Side-chain choices for a minibinder against a helix-turn-helix protein

The target is a helix-turn-helix conjugative transposon-like domain-containing protein, or possibly one domain of it. Its binding site is mostly helical, with a few loop residues, and mixes hydrophobic, polar and charged side chains.

Target sequence: MMAELLVQAQEHHDQDATLQILESFTPKIKTSLLQVPANHREDLKQELYVKMIEVIQTFDISELK

Starting minibinder, 86 residues: DAEEEAVEPYLSSGARRRLRFYRMNYADMIRDAENAASDHIKDKVKKGMSKEKAKRQGEKVFQRLARIARIIRRHLARVVIKADLQ

The two are predicted to dock like this:
């Protein structure tokens, strides 16, 4: 369940939970990156995922427990 | 986004199409976030949580996922705008 992944990613810095959250957004990210020239896609993808990980790790999850 | 709206008249038609595509993807991600919140609420109520508490938790699930969706949209939009206006 997504809420459990949010708790695991924040509370335990669980890399697998963080990855699963990122994977839920991957279809939209992939289609978005196709609008960018191929030689720039990997750098943009990396920048985007770094920003997403930062946001995931800063969630306030106390009420989800 | 106020910044996107302010610059949109000065963008190429290709850049405007890409921004529209990103806004559509954002709307899809928001719908997914709503579904995740609804699933969470249903699961917690089924397991005995009060509807009021489950709804508060669902709102937190939604806000977290919507924040991620907003980051995705804004980052991609800024890249498109920067490239088009250079």
């Amino acid at each position: 369940m997504m809420a459990e992944l949010l708790v695991q990613a924040q509370e335990h810095h669980d890399q697998d939970a963080t990855l699963q959250i990122l994977e839920s957004f991957t279809p939209k990210i992939k289609t978005s990156l196709l609008q960018v020239p191929a030689n720039h896609r990997e750098d943009l993808k990396q920048e985007l995922y770094v920003k997403m990980i930062e946001v995931i790790q800063t969630f306030d999850i106390s009420e989800l427990k | 986004d106020a910044e996107e709206e302010a610059v949109e008249p000065y963008l190429s038609s290709g850049a405007r199409r890409r921004l529209r595509f990103y806004r559509m993807n954002y709307a899809d991600m928001i719908r997914d976030a709503e579904n995740a919140a609804s699933d969470h609420i249903k699961d917690k109520v089924k397991k005995g949580m009060s509807k009021e508490k489950a709804k508060r938790q669902g709102e937190k699930v939604f806000q977290r996922l919507a924040r991620i969706a907003r980051i995705i949209r804004r980052h991609l939009a800024r890249v498109v705008i920067k490239a088009d206006l250079q």

All structures here are computer models, and the effects on binding are predicted from them rather than measured. Each trial mutates the current lead, the best design so far, which is initially the starting sequence.

Problem 1. Does A69->Y/H75->V improve predicted binding to the target?

Solution. No, it makes predicted binding far worse. In binder helix 3, H75 lies against target L44, L48 and K51, while A69 only grazes target F25. The variant cannot be placed reliably on the target, so lost packing at 75 and crowding at 69 are only possible explanations.

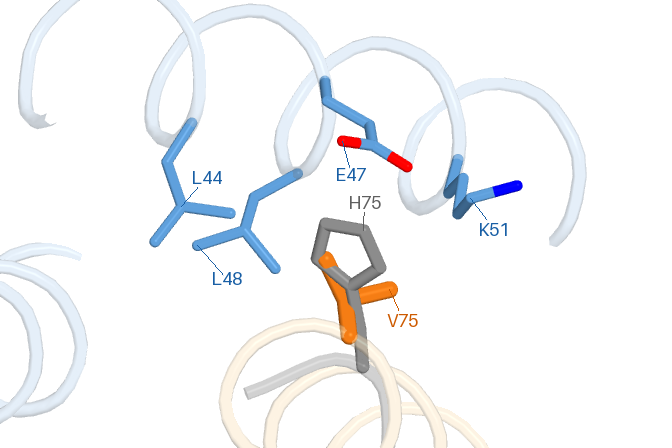
Binder H75->V near target L44, E47, L48 and K51, with the old side chain gray, the new one orange and target residues blue. The close-ups each come from a single predicted structure, whose polar contacts are dashed; only those that persist from model to model count as bonds in the text.

Problem 2. Would Y22->L/R67->L strengthen the binder's modelled grip on the target?

Solution. Yes, it strengthens predicted binding, and the variant becomes the current lead. In binder helix 2, L22 keeps tyrosine's contacts with target S32 and Q35 but gives up its hydrogen bond to the S32 backbone. Binder L67 meets target V55, as arginine does. Leucine plausibly suits that nonpolar neighbor better, although neither mutation is tested alone.

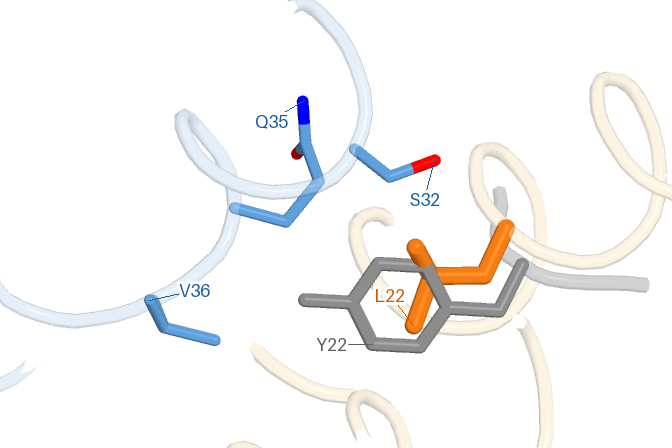
Binder Y22->L beside target S32, Q35 and V36.

Problem 3. Should Q57->L be avoided?

Solution. Not necessarily; it is predicted to be neutral. Leucine keeps the contact with target L64 but loses glutamine's hydrogen bond to the target E63 backbone. New contacts, including a salt bridge from binder K60 to target E63, may compensate. The current lead keeps Q57.

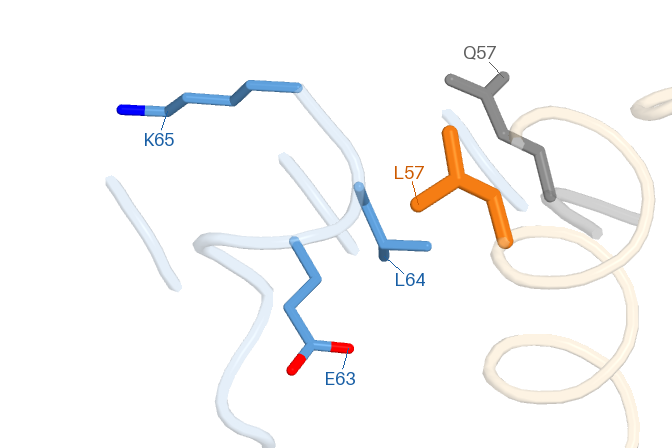
Binder Q57->L with target E63, L64 and K65.

Problem 4. Does L67->M improve computed binding?

Solution. No, the prediction is roughly neutral, and L67 stays. Both side chains rest against target V55, which suggests that either hydrophobic shape can cover it.

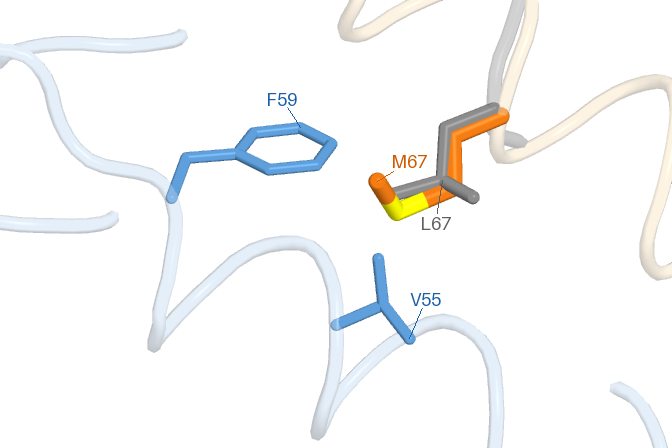
Binder L67->M near target V55 and F59.

Problem 5. Would R18->Q tighten the binder's predicted hold?

Solution. No, modelled binding stays roughly where it is. Glutamine preserves the contact with target Q35 and adds a hydrogen bond to its backbone. Such a bond replaces bonds to water, which may explain the lack of gain. R18 is retained.

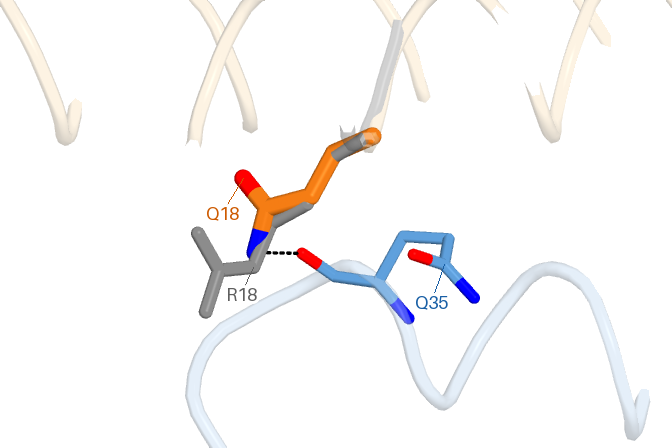
Binder R18->Q next to target Q35.

Problem 6. Should V79->R be avoided?

Solution. Not necessarily; computed binding hardly changes. Valine touches target V36 and L44, whereas arginine keeps only L44. Nearby, binder L76 trades target L44 for L33, so this end of the interface appears able to adjust. The current lead is unchanged.

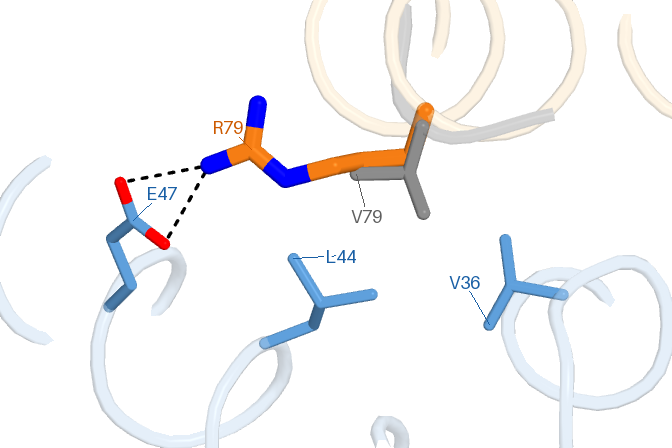
Binder V79->R among target V36, L44 and E47.

Problem 7. Does N25->W/Q57->N improve modelled binding?

Solution. No, it makes predicted binding worse. Tryptophan keeps the interactions with target K28 but loses the hydrogen bonds that binder N25 makes to target T31 and S32. Binder N57, shorter than glutamine, no longer holds target E63 or L64. Either loss could outweigh the contacts gained elsewhere, and neither mutation is kept.

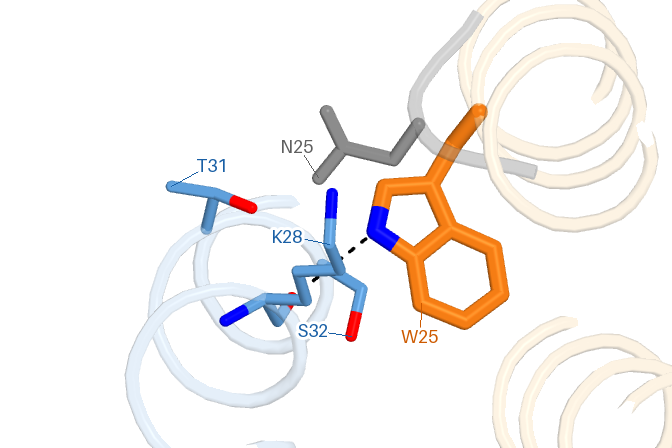
Binder N25->W facing target K28, T31 and S32.

Problem 8. Would Q57->I/L65->V strengthen the predicted grip?

Solution. No, it weakens the modelled grip and is set aside. Binder L65 reaches target M2, L6 and F25, but the shorter valine reaches only F25. Binder I57 keeps target L64 and loses the backbone hydrogen bond. Since leucine at 57 loses that bond without penalty, reduced packing at 65 is the likelier cause, though it is not isolated.

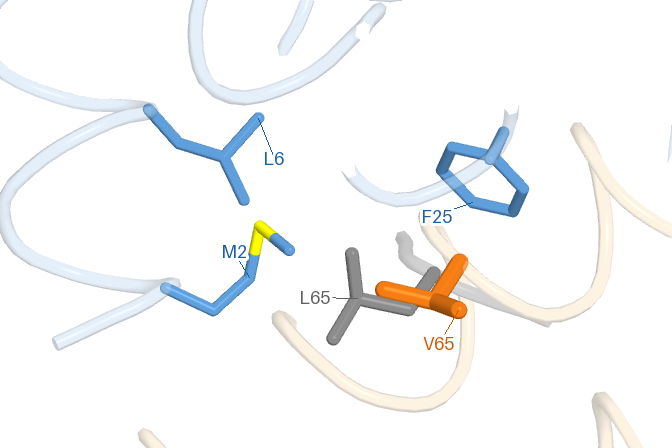
Binder L65->V with target M2, L6 and F25.

Problem 9. Should R18->L/F21->S be avoided?

Solution. Yes, predicted binding drops sharply. In the current lead, R18 and F21 both lean on target Q35, and F21 also meets target T31. The variant yields no trustworthy bound arrangement, so its contacts are unknown. Serine may leave too little surface at 21, but leucine at 18 could contribute too.

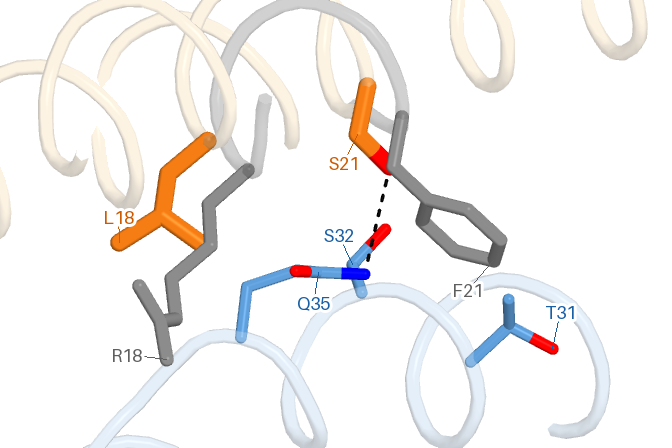
Binder R18->L/F21->S near target T31, S32 and Q35.

Problem 10. Does D28->E improve predicted binding?

Solution. No, it is computed to be about neutral, and D28 remains. Both acids touch target K28 and form a salt bridge with it, so the extra methylene group seems to add nothing useful.

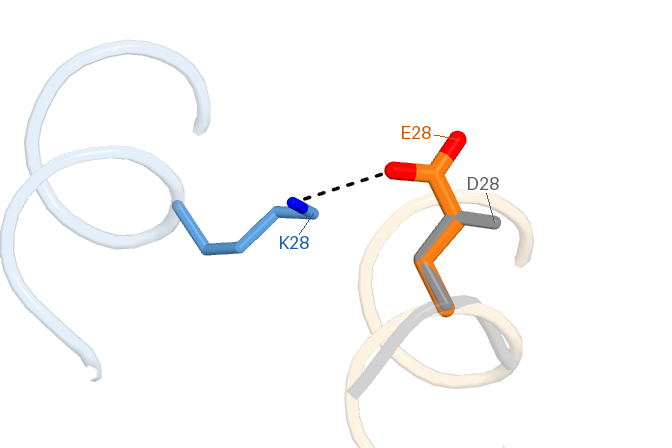
Binder D28->E opposite target K28.

Problem 11. Would F21->I/L76->A strengthen how the binder is expected to grip the target?

Solution. Yes, modelled binding strengthens, and both mutations join the current lead. Binder I21 keeps target Q35 but loses T31, while A76 only brushes target S32, V36 and L44, against which leucine packs. The salt bridge to target K28 shifts from binder D28 to D32, and binder I68 gains target V55. Smaller side chains may let the helices settle differently, but the contacts do not clearly explain the gain.

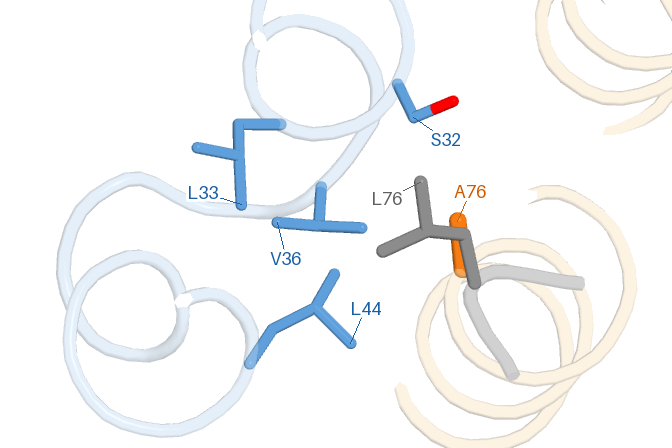
Binder L76->A beside target S32, L33, V36 and L44.

Problem 12. Should L22->N/V61->I be avoided?

Solution. Not necessarily; the pair is neutral in the prediction. Binder N22 exchanges packing against target S32 and Q35 for a hydrogen bond to S32. Binder I61 keeps target A3 and also reaches L64. The effects may be small or may cancel, and the current lead stands.

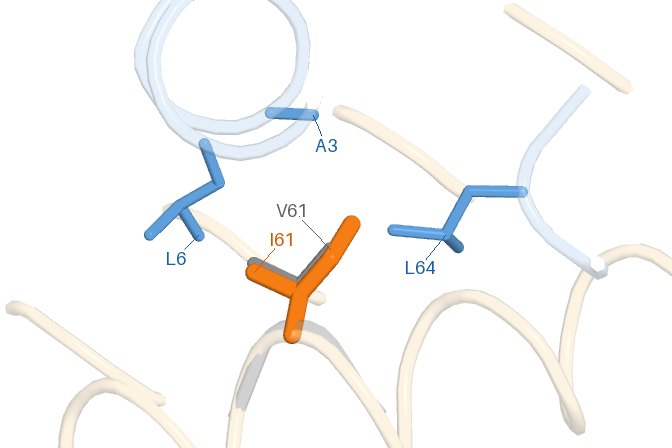
Binder V61->I with target A3, L6 and L64.

Problem 13. Does L22->R/A36->I improve computed binding?

Solution. No, predicted binding becomes much worse, and the pair is dropped. Binder L22 sits against target S32 and Q35, whereas arginine scarcely reaches Q35. Binder position 36 touches target M2 either way, and binder R64 and I68 both lose target V55. A long, charged residue may fit poorly at 22, or added bulk at 36 may shift the binder.

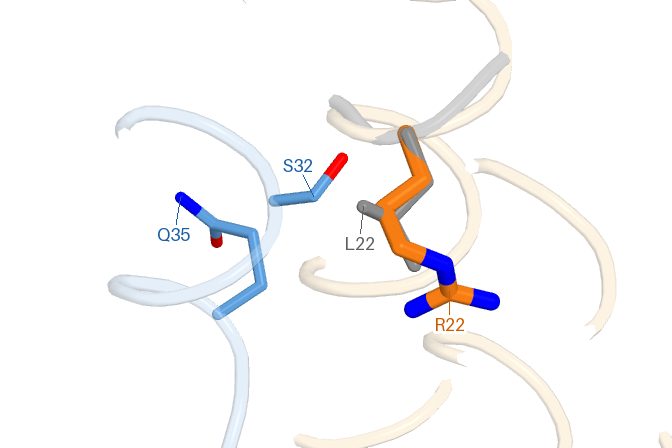
Binder L22->R near target S32 and Q35.

Problem 14. Would R56->T/I68->V tighten the modelled grip?

Solution. No, predicted binding stays about level. Threonine loses the salt bridge to target E63. Valine keeps target F25 and M52 but loses V55 and I56, while binder A76 gains contact with target S32. The contacts do not explain why these losses cost so little. The current lead keeps R56 and I68.

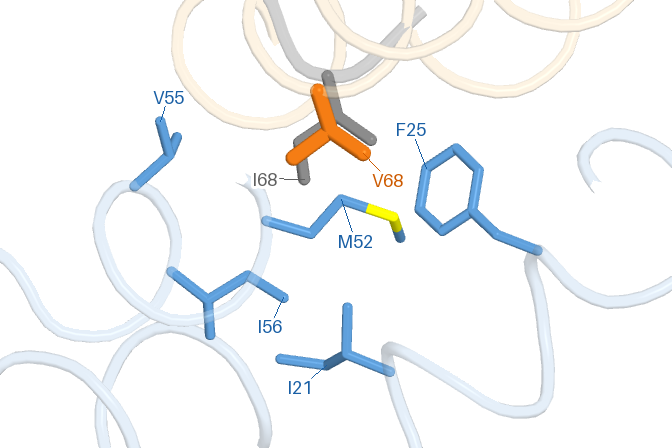
Binder I68->V among target I21, F25, M52, V55 and I56.

Problem 15. Should H40->G/I72->Y be avoided?

Solution. Yes, expected binding falls steeply. Binder I72 nestles among target F25, I29 and M52, and binder H40 touches target A3. No dependable model of the variant complex emerges. Tyrosine may be too large for that hydrophobic patch, and glycine may destabilize binder helix 2, but their effects cannot be separated.

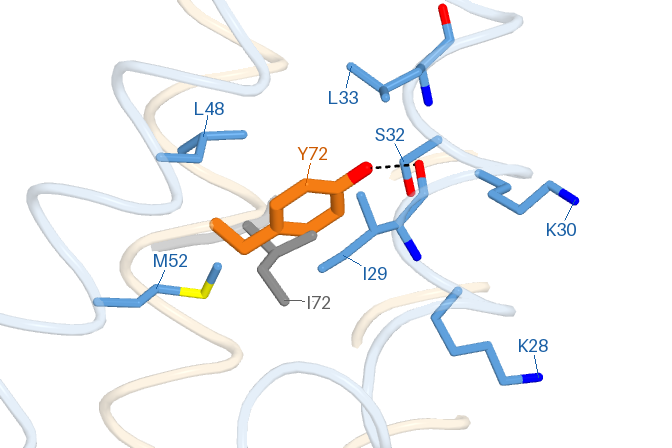
Binder I72->Y with nearby target residues including I29, L33, L48 and M52.

Problem 16. Does R64->M improve predicted binding to the target?

Solution. Yes, the predicted gain is large, and this single mutation is carried forward. Methionine keeps arginine's contacts with target L6, V55 and F59 and adds M2, while giving up a hydrogen bond to the V55 backbone. All these neighbors are hydrophobic, so a flexible, uncharged side chain probably fills the space without the cost of burying a charge.

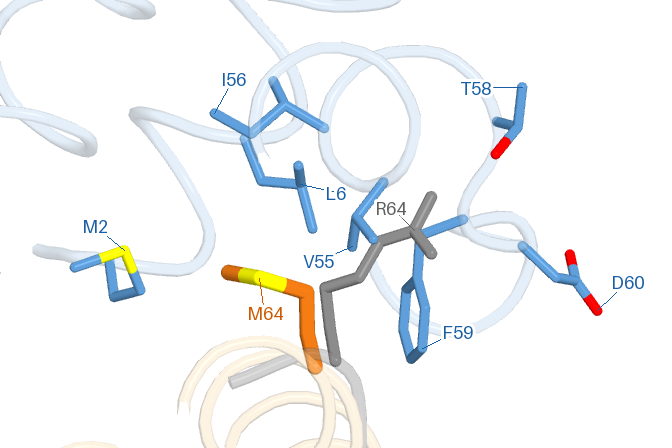
Binder R64->M with surrounding target residues including M2, L6, V55 and F59.

The best design overall comes from trial 16. It carries F21->I/Y22->L/R64->M/R67->L/L76->A and is predicted to bind far better than the start, with a confidently modelled interface.

Final sequence: DAEEEAVEPYLSSGARRRLRILRMNYADMIRDAENAASDHIKDKVKKGMSKEKAKRQGEKVFQMLALIARIIRRHAARVVIKADLQ

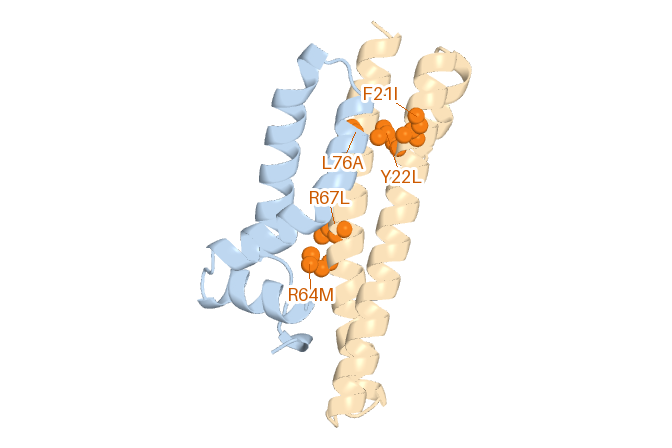
The whole final complex, with the target pale blue, the binder pale orange and side chains that differ from the start as orange spheres.

For this target, the predictions favor a hydrophobic face on binder helix 3. Binder M64, L65, L67, I68 and I72 cover target M2, L6, F25, I29, M52, V55 and F59. Methionine over arginine at 64 is the best-supported preference, while 67 accepts leucine or methionine.

On binder helix 2, the favored design puts medium-sized aliphatic residues at 21 and 22 against target Q35, with isoleucine at 21 succeeding alongside alanine at 76 in helix 3. Polar contacts border the hydrophobic face: binder N25 bonds to target S32, binder D32 pairs with target K28, and binder R56 and Q57 engage target E63. Individual polar bonds at binder 18, 56 and 57 appear to matter little.

The predictions discourage arginine at binder 64. With less certainty, because each comes paired with another mutation, they also discourage arginine at 22, large aromatics at 25, 69 or 72, and shrinking to serine at 21, glycine at 40, asparagine at 57 or valine at 65 or 75.